# Editing a minibinder against a nuclear transport factor 2 family protein

The target is a nuclear transport factor 2 family protein from *Burkholderia cenocepacia*.

Target sequence: MDVGVMDKIEIHELCARSYLSVDHGDAWGFARKFTEDGVFIFQQKEYAGPEEICKFLEKYVVYERGYDDRHLITNHIVEPHLVGARSRFHVAKVNSSGDYTNIMVASAECLIRKNHDGWYFVRFKLI

Starting binder sequence: MSEAERRFEEALRRLERELDRAARNYRRALELKAEGRSYLSPPEITELYVKKLGKIFDEFEEAIQ

The predicted pose of the binder on its target:
Amino acid sequence: MDVGVMDKIEIHELCARSYLSVDHGDAWGFARKFTEDGVFIFQQKEYAGPEEICKFLEKYVVYERGYDDRHLITNHIVEPHLVGARSRFHVAKVNSSGDYTNIMVASAECLIRKNHDGWYFVRFKLI
Amino acid sequence: MSEAERRFEEALRRLERELDRAARNYRRALELKAEGRSYLSPPEITELYVKKLGKIFDEFEEAIQ
């Protein structure tokens, strides 16, 4: 499957909007971008489907992350894949609350499929 | 000032910061629920907050040993 310039732009937008949603407390904005059987993998655990993903993210934000974190996507590569496209990037997390400003970095690998109204995550793995 | 006294003061300041942060997160989570932007119920949000408080106090007690 070919991945053109516009597809790469749309996929970059998808990933950016997904993290902006989470950063603003909109876990559904992130989760609804998954297919019905799409999988989010975080800390070696799998969360399948938008509802389970959304519930996990809400719990994670309240308990662990808080609402002061901002995610920065860097080194984002988009390439063709059998399902549609494959994205790889680093995500830096910066906390801007007055308590600390540590930077934490994770790597992401996503498999993304295009349907009639856009690109959707089939698999999103954070390492 | 002794090193033990310094450790206690640093642990106390961290405790105060972490309690304040947990309370802000709790308030924000309830606001999002009120806006219809959360799948969590208010009891679930409260339970997560109480669990976080327990962790914060456990870490404080470990720091002052």
């Amino acid at each position: 499957m070919d991945v053109g310039v516009m597809d790469k732009i749309e996929i970059h937008e998808l990933c950016a909007r997904s993290y902006l949603s989470v950063d603003h407390g909109d876990a559904w904005g992130f989760a609804r971008k998954f297919t019905e059987d799409g999988v989010f993998i975080f800390q070696q655990k799998e969360y399948a489907g938008p509802e389970e993903i959304c519930k996990f993210l809400e719990k994670y934000v309240v308990y662990e992350r808080g609402y002061d974190d901002r995610h920065l996507i860097t080194n984002h590569i988009v390439e063709p894949h059998l399902v549609g496209a494959r994205s790889r990037f680093h995500v830096a997390k910066v906390n801007s609350s007055g308590d600390y400003t540590n930077i934490m970095v994770a790597s992401a690998e996503c498999l993304i499929r295009k349907n009639h109204d856009g690109w959707y995550f089939v698999r999103f793995k954070l390492i | 000032m002794s090193e033990a006294e310094r450790r206690f003061e640093e642990a106390l300041r961290r405790l105060e910061r972490e309690l304040d942060r947990a309370a802000r997160n709790y308030r924000r989570a309830l606001e999002l629920k009120a806006e219809g932007r959360s799948y969590l119920s208010p009891p679930e949000i409260t339970e997560l907050y109480v669990k976080k408080l327990g962790k914060i106090f456990d870490e404080f007690e470990e720091a002052i040993q």

All structures and effects of edits are inferred from a model's predictions, not measured.

## Step 1: L32M+Y39L

Binder L32, in helix 1, rests against target G25 and Y67. Binder Y39, in the loop, lies against target W28, C54 and K55 and makes a backbone hydrogen bond to E58.

For L32M+Y39L, the model expects binding to fall, so the starting design remains the baseline. The variant cannot be placed reliably. Losing the broad ring at 39 may be the cost, though either edit could be responsible.

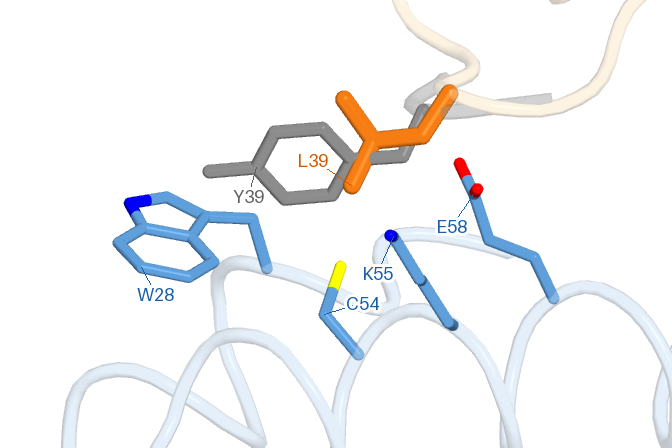
Y39L beside target W28, C54, K55 and E58, with the old side chain gray, the new one orange and target residues blue. In every panel, a dashed line is a polar contact in that particular model; the description keeps to bonds found in a majority of the models.

## Step 2: K51E+K52L

Both binder lysines sit in helix 2 against target Y63, and K52 also hydrogen-bonds to that residue's backbone.

The prediction is impaired binding, and the baseline stands. No trustworthy pose emerges. Leucine's side chain cannot donate the hydrogen bond, and glutamate offers the ring a shorter carbon chain, so both losses may matter.

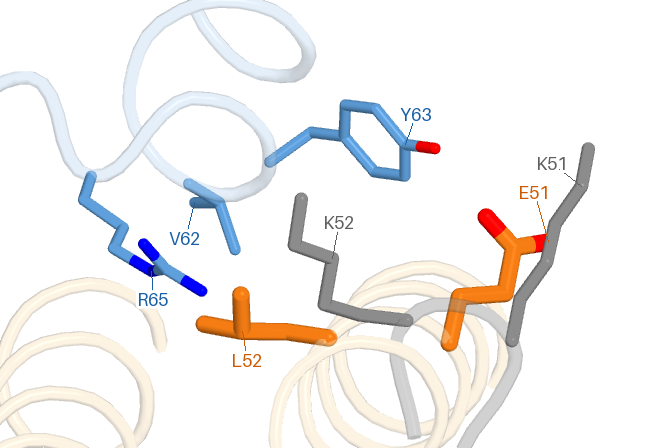
K51E and K52L beside target V62, Y63 and R65.

## Step 3: Y39L+K51L

Binder Y39 covers target W28, C54 and K55, while binder K51 leans on target Y63.

The sequence containing Y39L+K51L is predicted to bind more loosely and is dropped. Its contacts are uncertain. Two setbacks now share Y39L, which suggests, without isolating it, that leucine replaces the ring poorly.

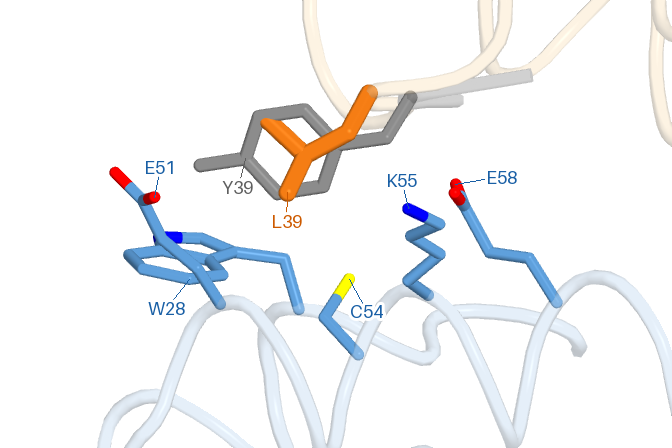
Y39L with target W28, E51, C54, K55 and E58.

## Step 4: R28W+L40K

Binder R28, in helix 1, touches target Y67. In the binder's loop, L40 lies against target E58 and K59, with a backbone hydrogen bond to E58.

The model's verdict is strongly detrimental, and neither edit is kept. There is no dependable structure to inspect. A lysine at 40 might be repelled by target K59, and tryptophan might be too bulky at 28.

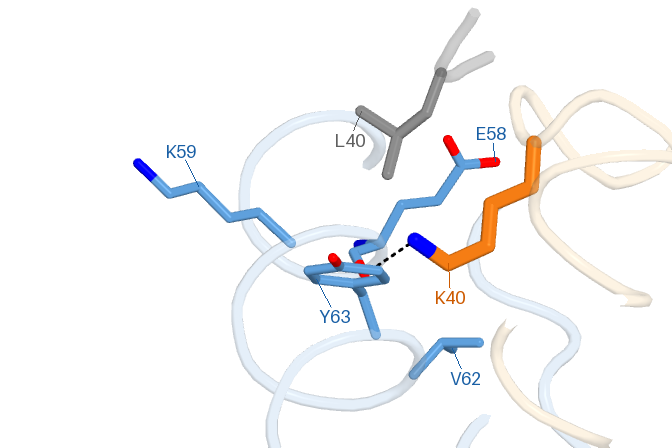
L40K with target E58, K59, V62 and Y63.

## Step 5: R17H+L32N

In helix 1, binder R17 forms a salt bridge with target D99, and binder L32 meets target G25 and Y67.

For this pair, the model expects binding to fall, leaving the baseline unchanged. The pose is unresolved. Histidine, shorter and mostly neutral, probably gives up the salt bridge, while asparagine offers less nonpolar surface than leucine.

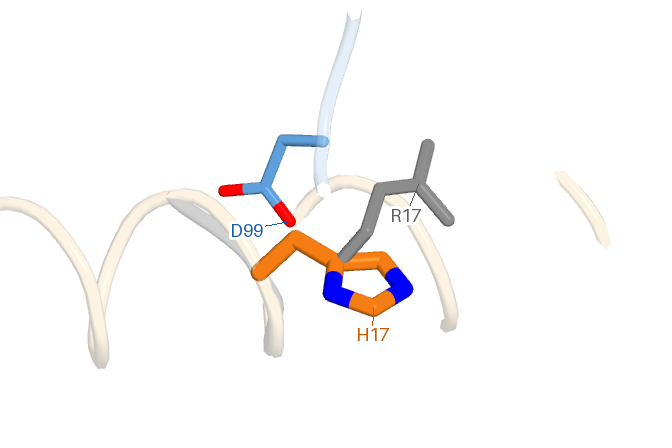
R17H near target D99, with the variant laid onto the earlier design's pose.

## Step 6: L40N+K55R

Binder L40 contacts target E58 and K59. The binder's own K55, in helix 2, only grazes target Y63 and E64.

The model reports greatly impaired binding, so both edits are discarded. It finds no convincing placement. Since K55R preserves charge at a marginal contact, the small polar residue at 40 is the likelier cause.

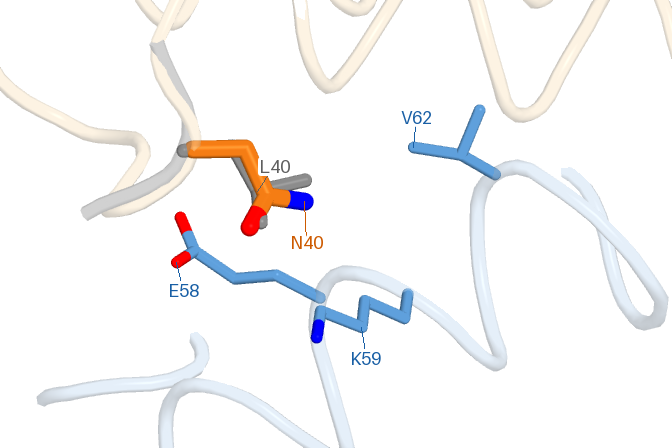
L40N near target E58, K59 and V62, with the variant laid onto the earlier design's pose.

## Step 7: R37N+L40Q

Both edits fall in the binder's loop, where R37 brushes target D26 and E58, and L40 sits against target E58 and K59.

This sequence is predicted to bind far more loosely, and the baseline holds. Its contacts cannot be assigned. Three polar replacements for L40 have now accompanied large losses, suggesting a need for nonpolar packing there, although each comes with a second edit.

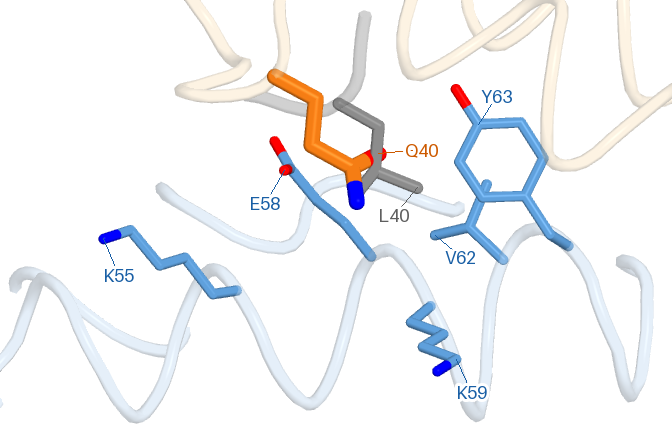
L40Q with target K55, E58, K59, V62 and Y63.

## Step 8: R24E+Y39F

Binder R24, in helix 1, forms a salt bridge with target D68. Binder Y39 rests on target W28, C54 and K55.

The computed verdict is beneficial, and this variant becomes the baseline. Binder E24 lies against target Y67. Binder F39 retains the tyrosine's contacts, including the backbone bond to target E58, and adds target E51.

The pose also shifts. Binder R21, L32 and R37 gain contacts with target Y67, D26 and W28 respectively, while binder R28 leaves target Y67 and binder L32 leaves target G25. A ring without its hydroxyl may settle better, but the charge reversal at 24 could also drive the rearrangement.

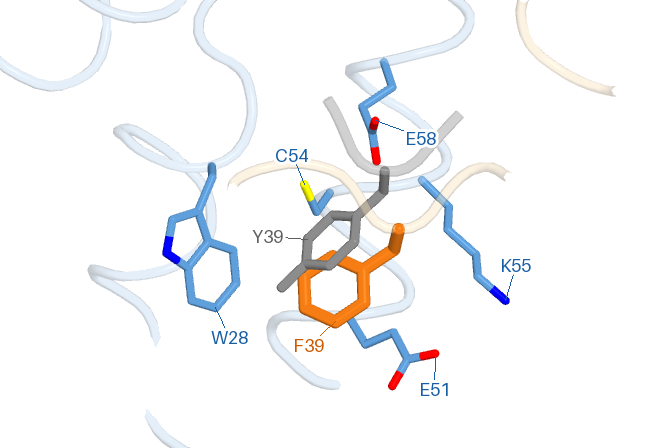
Y39F with target W28, E51, C54, K55 and E58.

## Step 9: L32H+F39T

Binder L32 now touches target D26, and binder F39 spans target W28, E51, C54 and K55.

For L32H+F39T, the model expects binding to fall sharply, and the baseline stays. No reliable complex results. Threonine is probably too small to cover the ring's patch, and histidine's share of the loss is unknown.

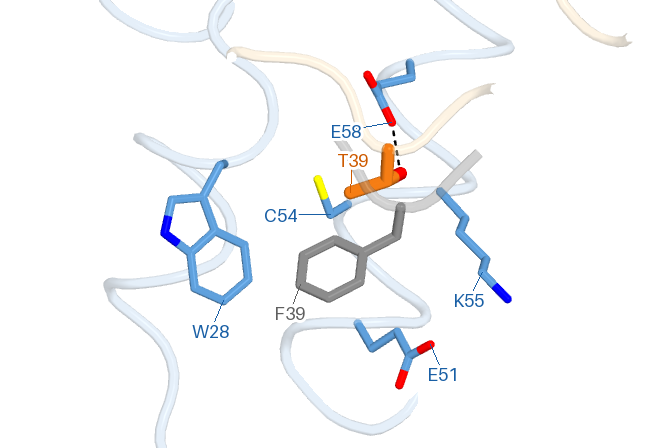
F39T with target W28, E51, C54, K55 and E58.

## Step 10: R17E+F39K

In this baseline, binder R17 only skims target S97 and G98, while binder F39 occupies the patch around target W28.

The prediction is severely impaired binding, so the pair is set aside. The binder's position is uncertain. Lysine replaces a flat ring with a flexible, charged chain near target K55, a plausible penalty, though R17E may contribute.

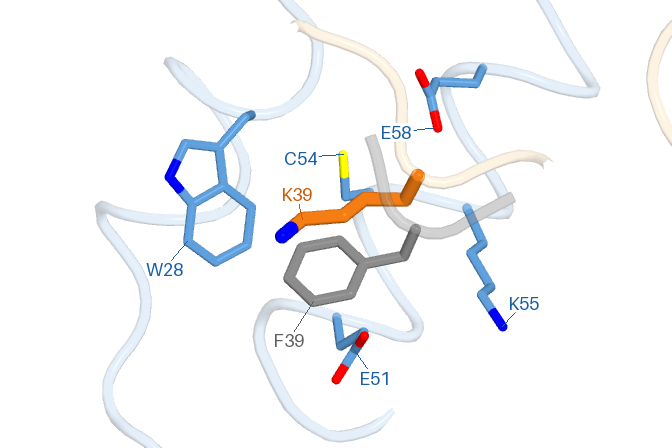
F39K with target W28, E51, C54, K55 and E58.

## Step 11: E24D+R37N

Binder E24 touches target Y67. Binder R37 now forms a salt bridge with target D26 and lies on W28, close to the like charge of target R32.

The sequence containing these edits is expected to bind more loosely and is not kept. Binder D24 has no consistent contact, N37 scarcely reaches target W28 and E58, and binder L32 loses target D26. The shorter side chains apparently sacrifice more than is gained by relieving charge repulsion.

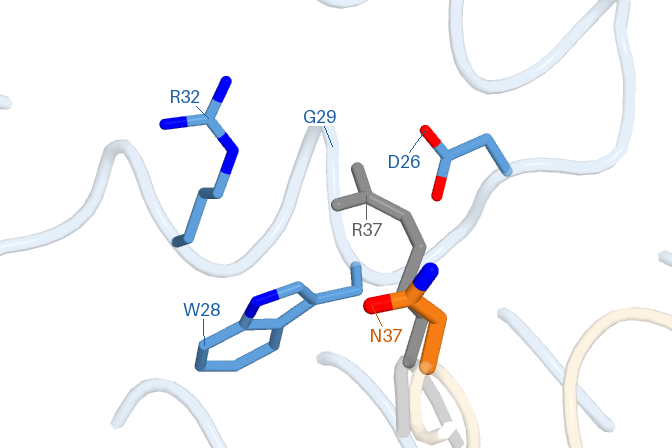
R37N with target D26, W28, G29 and R32.

## Step 12: N25D+S38A

Binder N25, in helix 1, lightly touches target V61, V62 and R65. Binder S38, in the loop, hydrogen-bonds to target E58.

The model judges this variant strongly beneficial, making it the baseline. Binder D25 rests on target V61 and forms a salt bridge with R65, while binder A38 hardly meets target E58. Elsewhere, binder R17 gains contact with target Y67, binder L40 a backbone hydrogen bond to target E58, and binder K52 a hydrogen bond to the backbone of target R65. The new charge pair is a likely reason, though alanine may also help the loop settle.

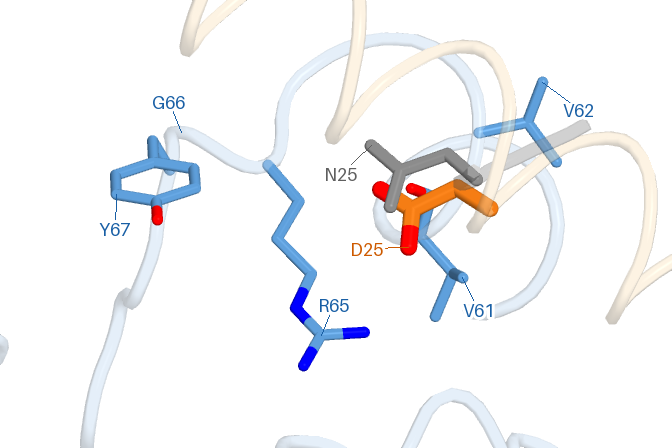
N25D with target V61, V62, R65, G66 and Y67.

## Step 13: R37L+L48Y

Binder R37 pairs with target D26 and lies on W28. Binder L48, in helix 2, nestles against target K59, V62 and Y63.

Here the model expects binding to fall steeply, and the baseline is retained. It offers no credible pose. Leucine cannot form the salt bridge, and tyrosine may crowd the space at 48.

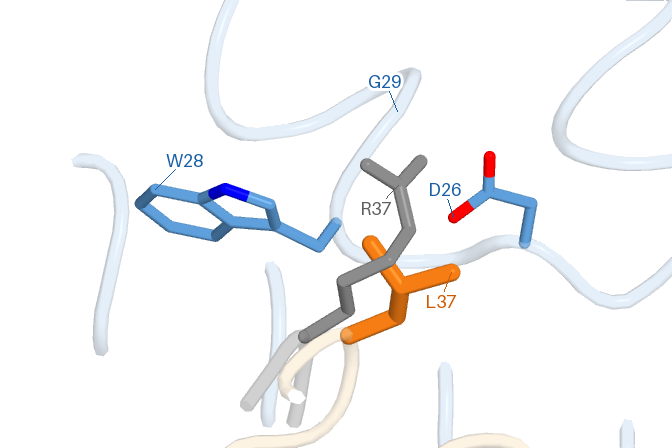
R37L with target D26, W28 and G29.

## Step 14: R28L+L32Y

These binder residues lie a turn apart in helix 1. Both only graze target G25 and D26, and R28 also brushes target H24.

The prediction is improved binding, and the pair joins the baseline. Binder L28 settles on target G25 and binder Y32 on target D26, although binder K55 loses a salt bridge with target E64. Closer packing against this target loop seems to outweigh that loss, but neither edit can be credited alone.

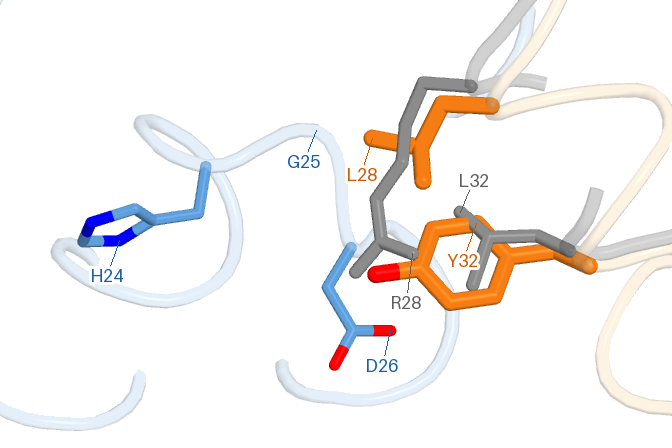
R28L and L32Y with target H24, G25 and D26.

## Step 15: E18P+K55H

Binder E18, in helix 1, makes glancing contact with target Y67. Binder K55 lies against target Y63 and hydrogen-bonds to its backbone.

This sequence is modelled to bind much more loosely and is dropped. Neither new residue holds a target contact. Binder D25 and L28 lose their packing on target V61 and G25, although binder R17 gains a salt bridge with target D68 and binder Y49 meets target V62. Proline may distort helix 1, while histidine may lack lysine's reach.

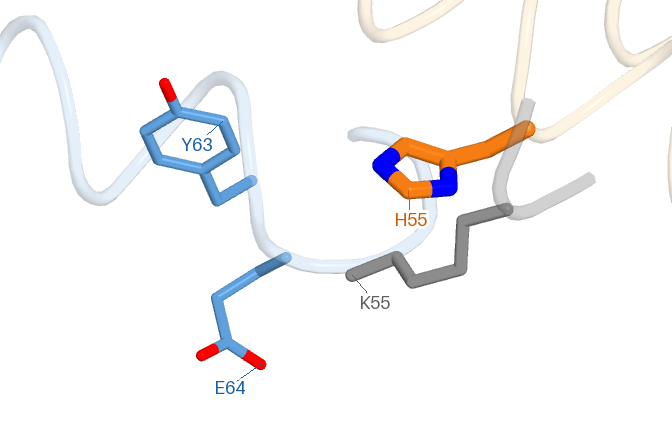
Binder K55H with target Y63 and E64.

## Step 16: Y32N+K55N

Binder Y32 rests on target D26, and binder K55 holds target Y63 through packing and a hydrogen bond.

The computed verdict is strongly detrimental, so the baseline stands. Binder N32 has no lasting contact, N55 only just reaches target Y63, and binder R17 loses target Y67. Both asparagines are probably too short to replace the original contacts.

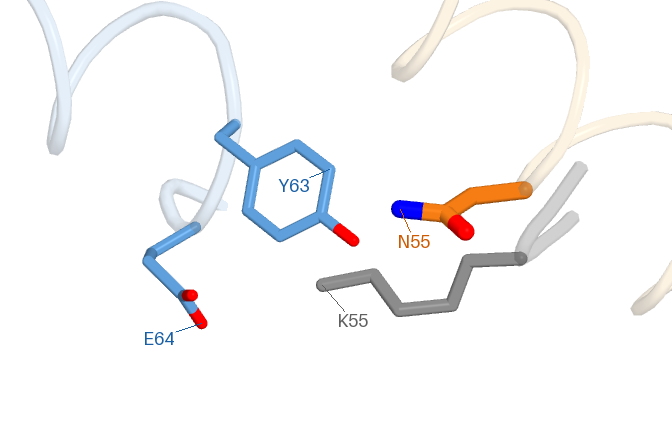
Binder K55N with target Y63 and E64.

## Step 17: Y32P+F39Y

Binder Y32 contacts target D26. Binder F39, which returns here to tyrosine, covers target W28, E51, C54 and K55.

For Y32P+F39Y, the model expects a large fall in binding, and neither edit is adopted. The complex is unresolved. Tyrosine at 39 supports an interface in the starting design, so proline's disruption of helix 1 is the stronger suspect, though the restored hydroxyl may also cost something.

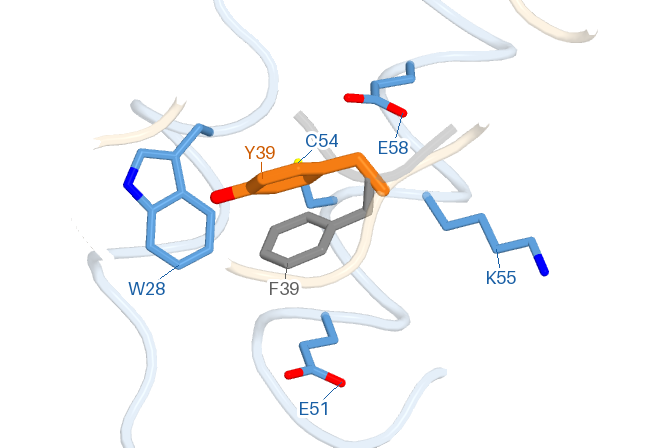
F39Y with target W28, E51, C54, K55 and E58.

## The final design: R24E+N25D+R28L+L32Y+S38A+Y39F

The best design is the baseline from step 14, which also carries the edits of steps 8 and 12. Its predicted binding is far better than that of the starting design, and the model is confident of its interface.

Final binder sequence: MSEAERRFEEALRRLERELDRAAEDYRLALEYKAEGRAFLSPPEITELYVKKLGKIFDEFEEAIQ

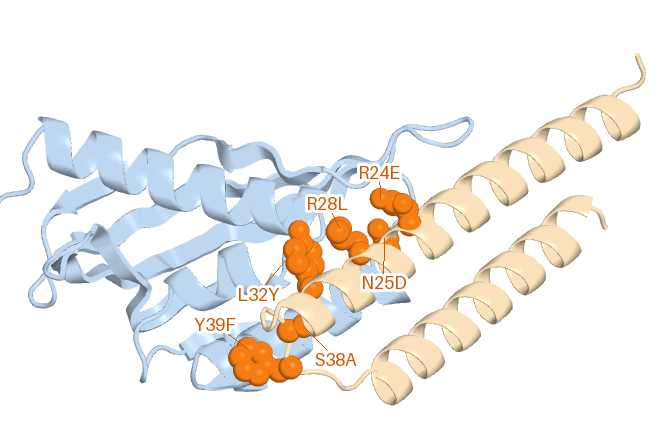
The whole final complex, with the target pale blue, the binder pale orange and side chains that differ from the start as orange spheres.

## What this target wants from a binder

Because the edits come in pairs, preferences at single positions are inferences. In the binder's loop, the predictions favor phenylalanine at 39 against target W28, E51, C54 and K55, and leucine at 40 against target K55, E58 and K59. Both make backbone hydrogen bonds to target E58. Arginine suits 37, where it reaches both target D26 and W28.

In helix 1, they favor aspartate at 25 to pair with target R65, and leucine at 28 with tyrosine at 32 to cover target G25 and D26. Binder arginines 17 and 21 lie against target Y67. In helix 2, they favor keeping leucine at 48 and the long lysines at 51, 52 and 55 around target Y63, with the last two bonding to its backbone.

The predictions disfavor nonaromatic residues at binder position 39, polar ones at 40, shorter side chains at 37 and 55, asparagine at 32, and proline within helix 1.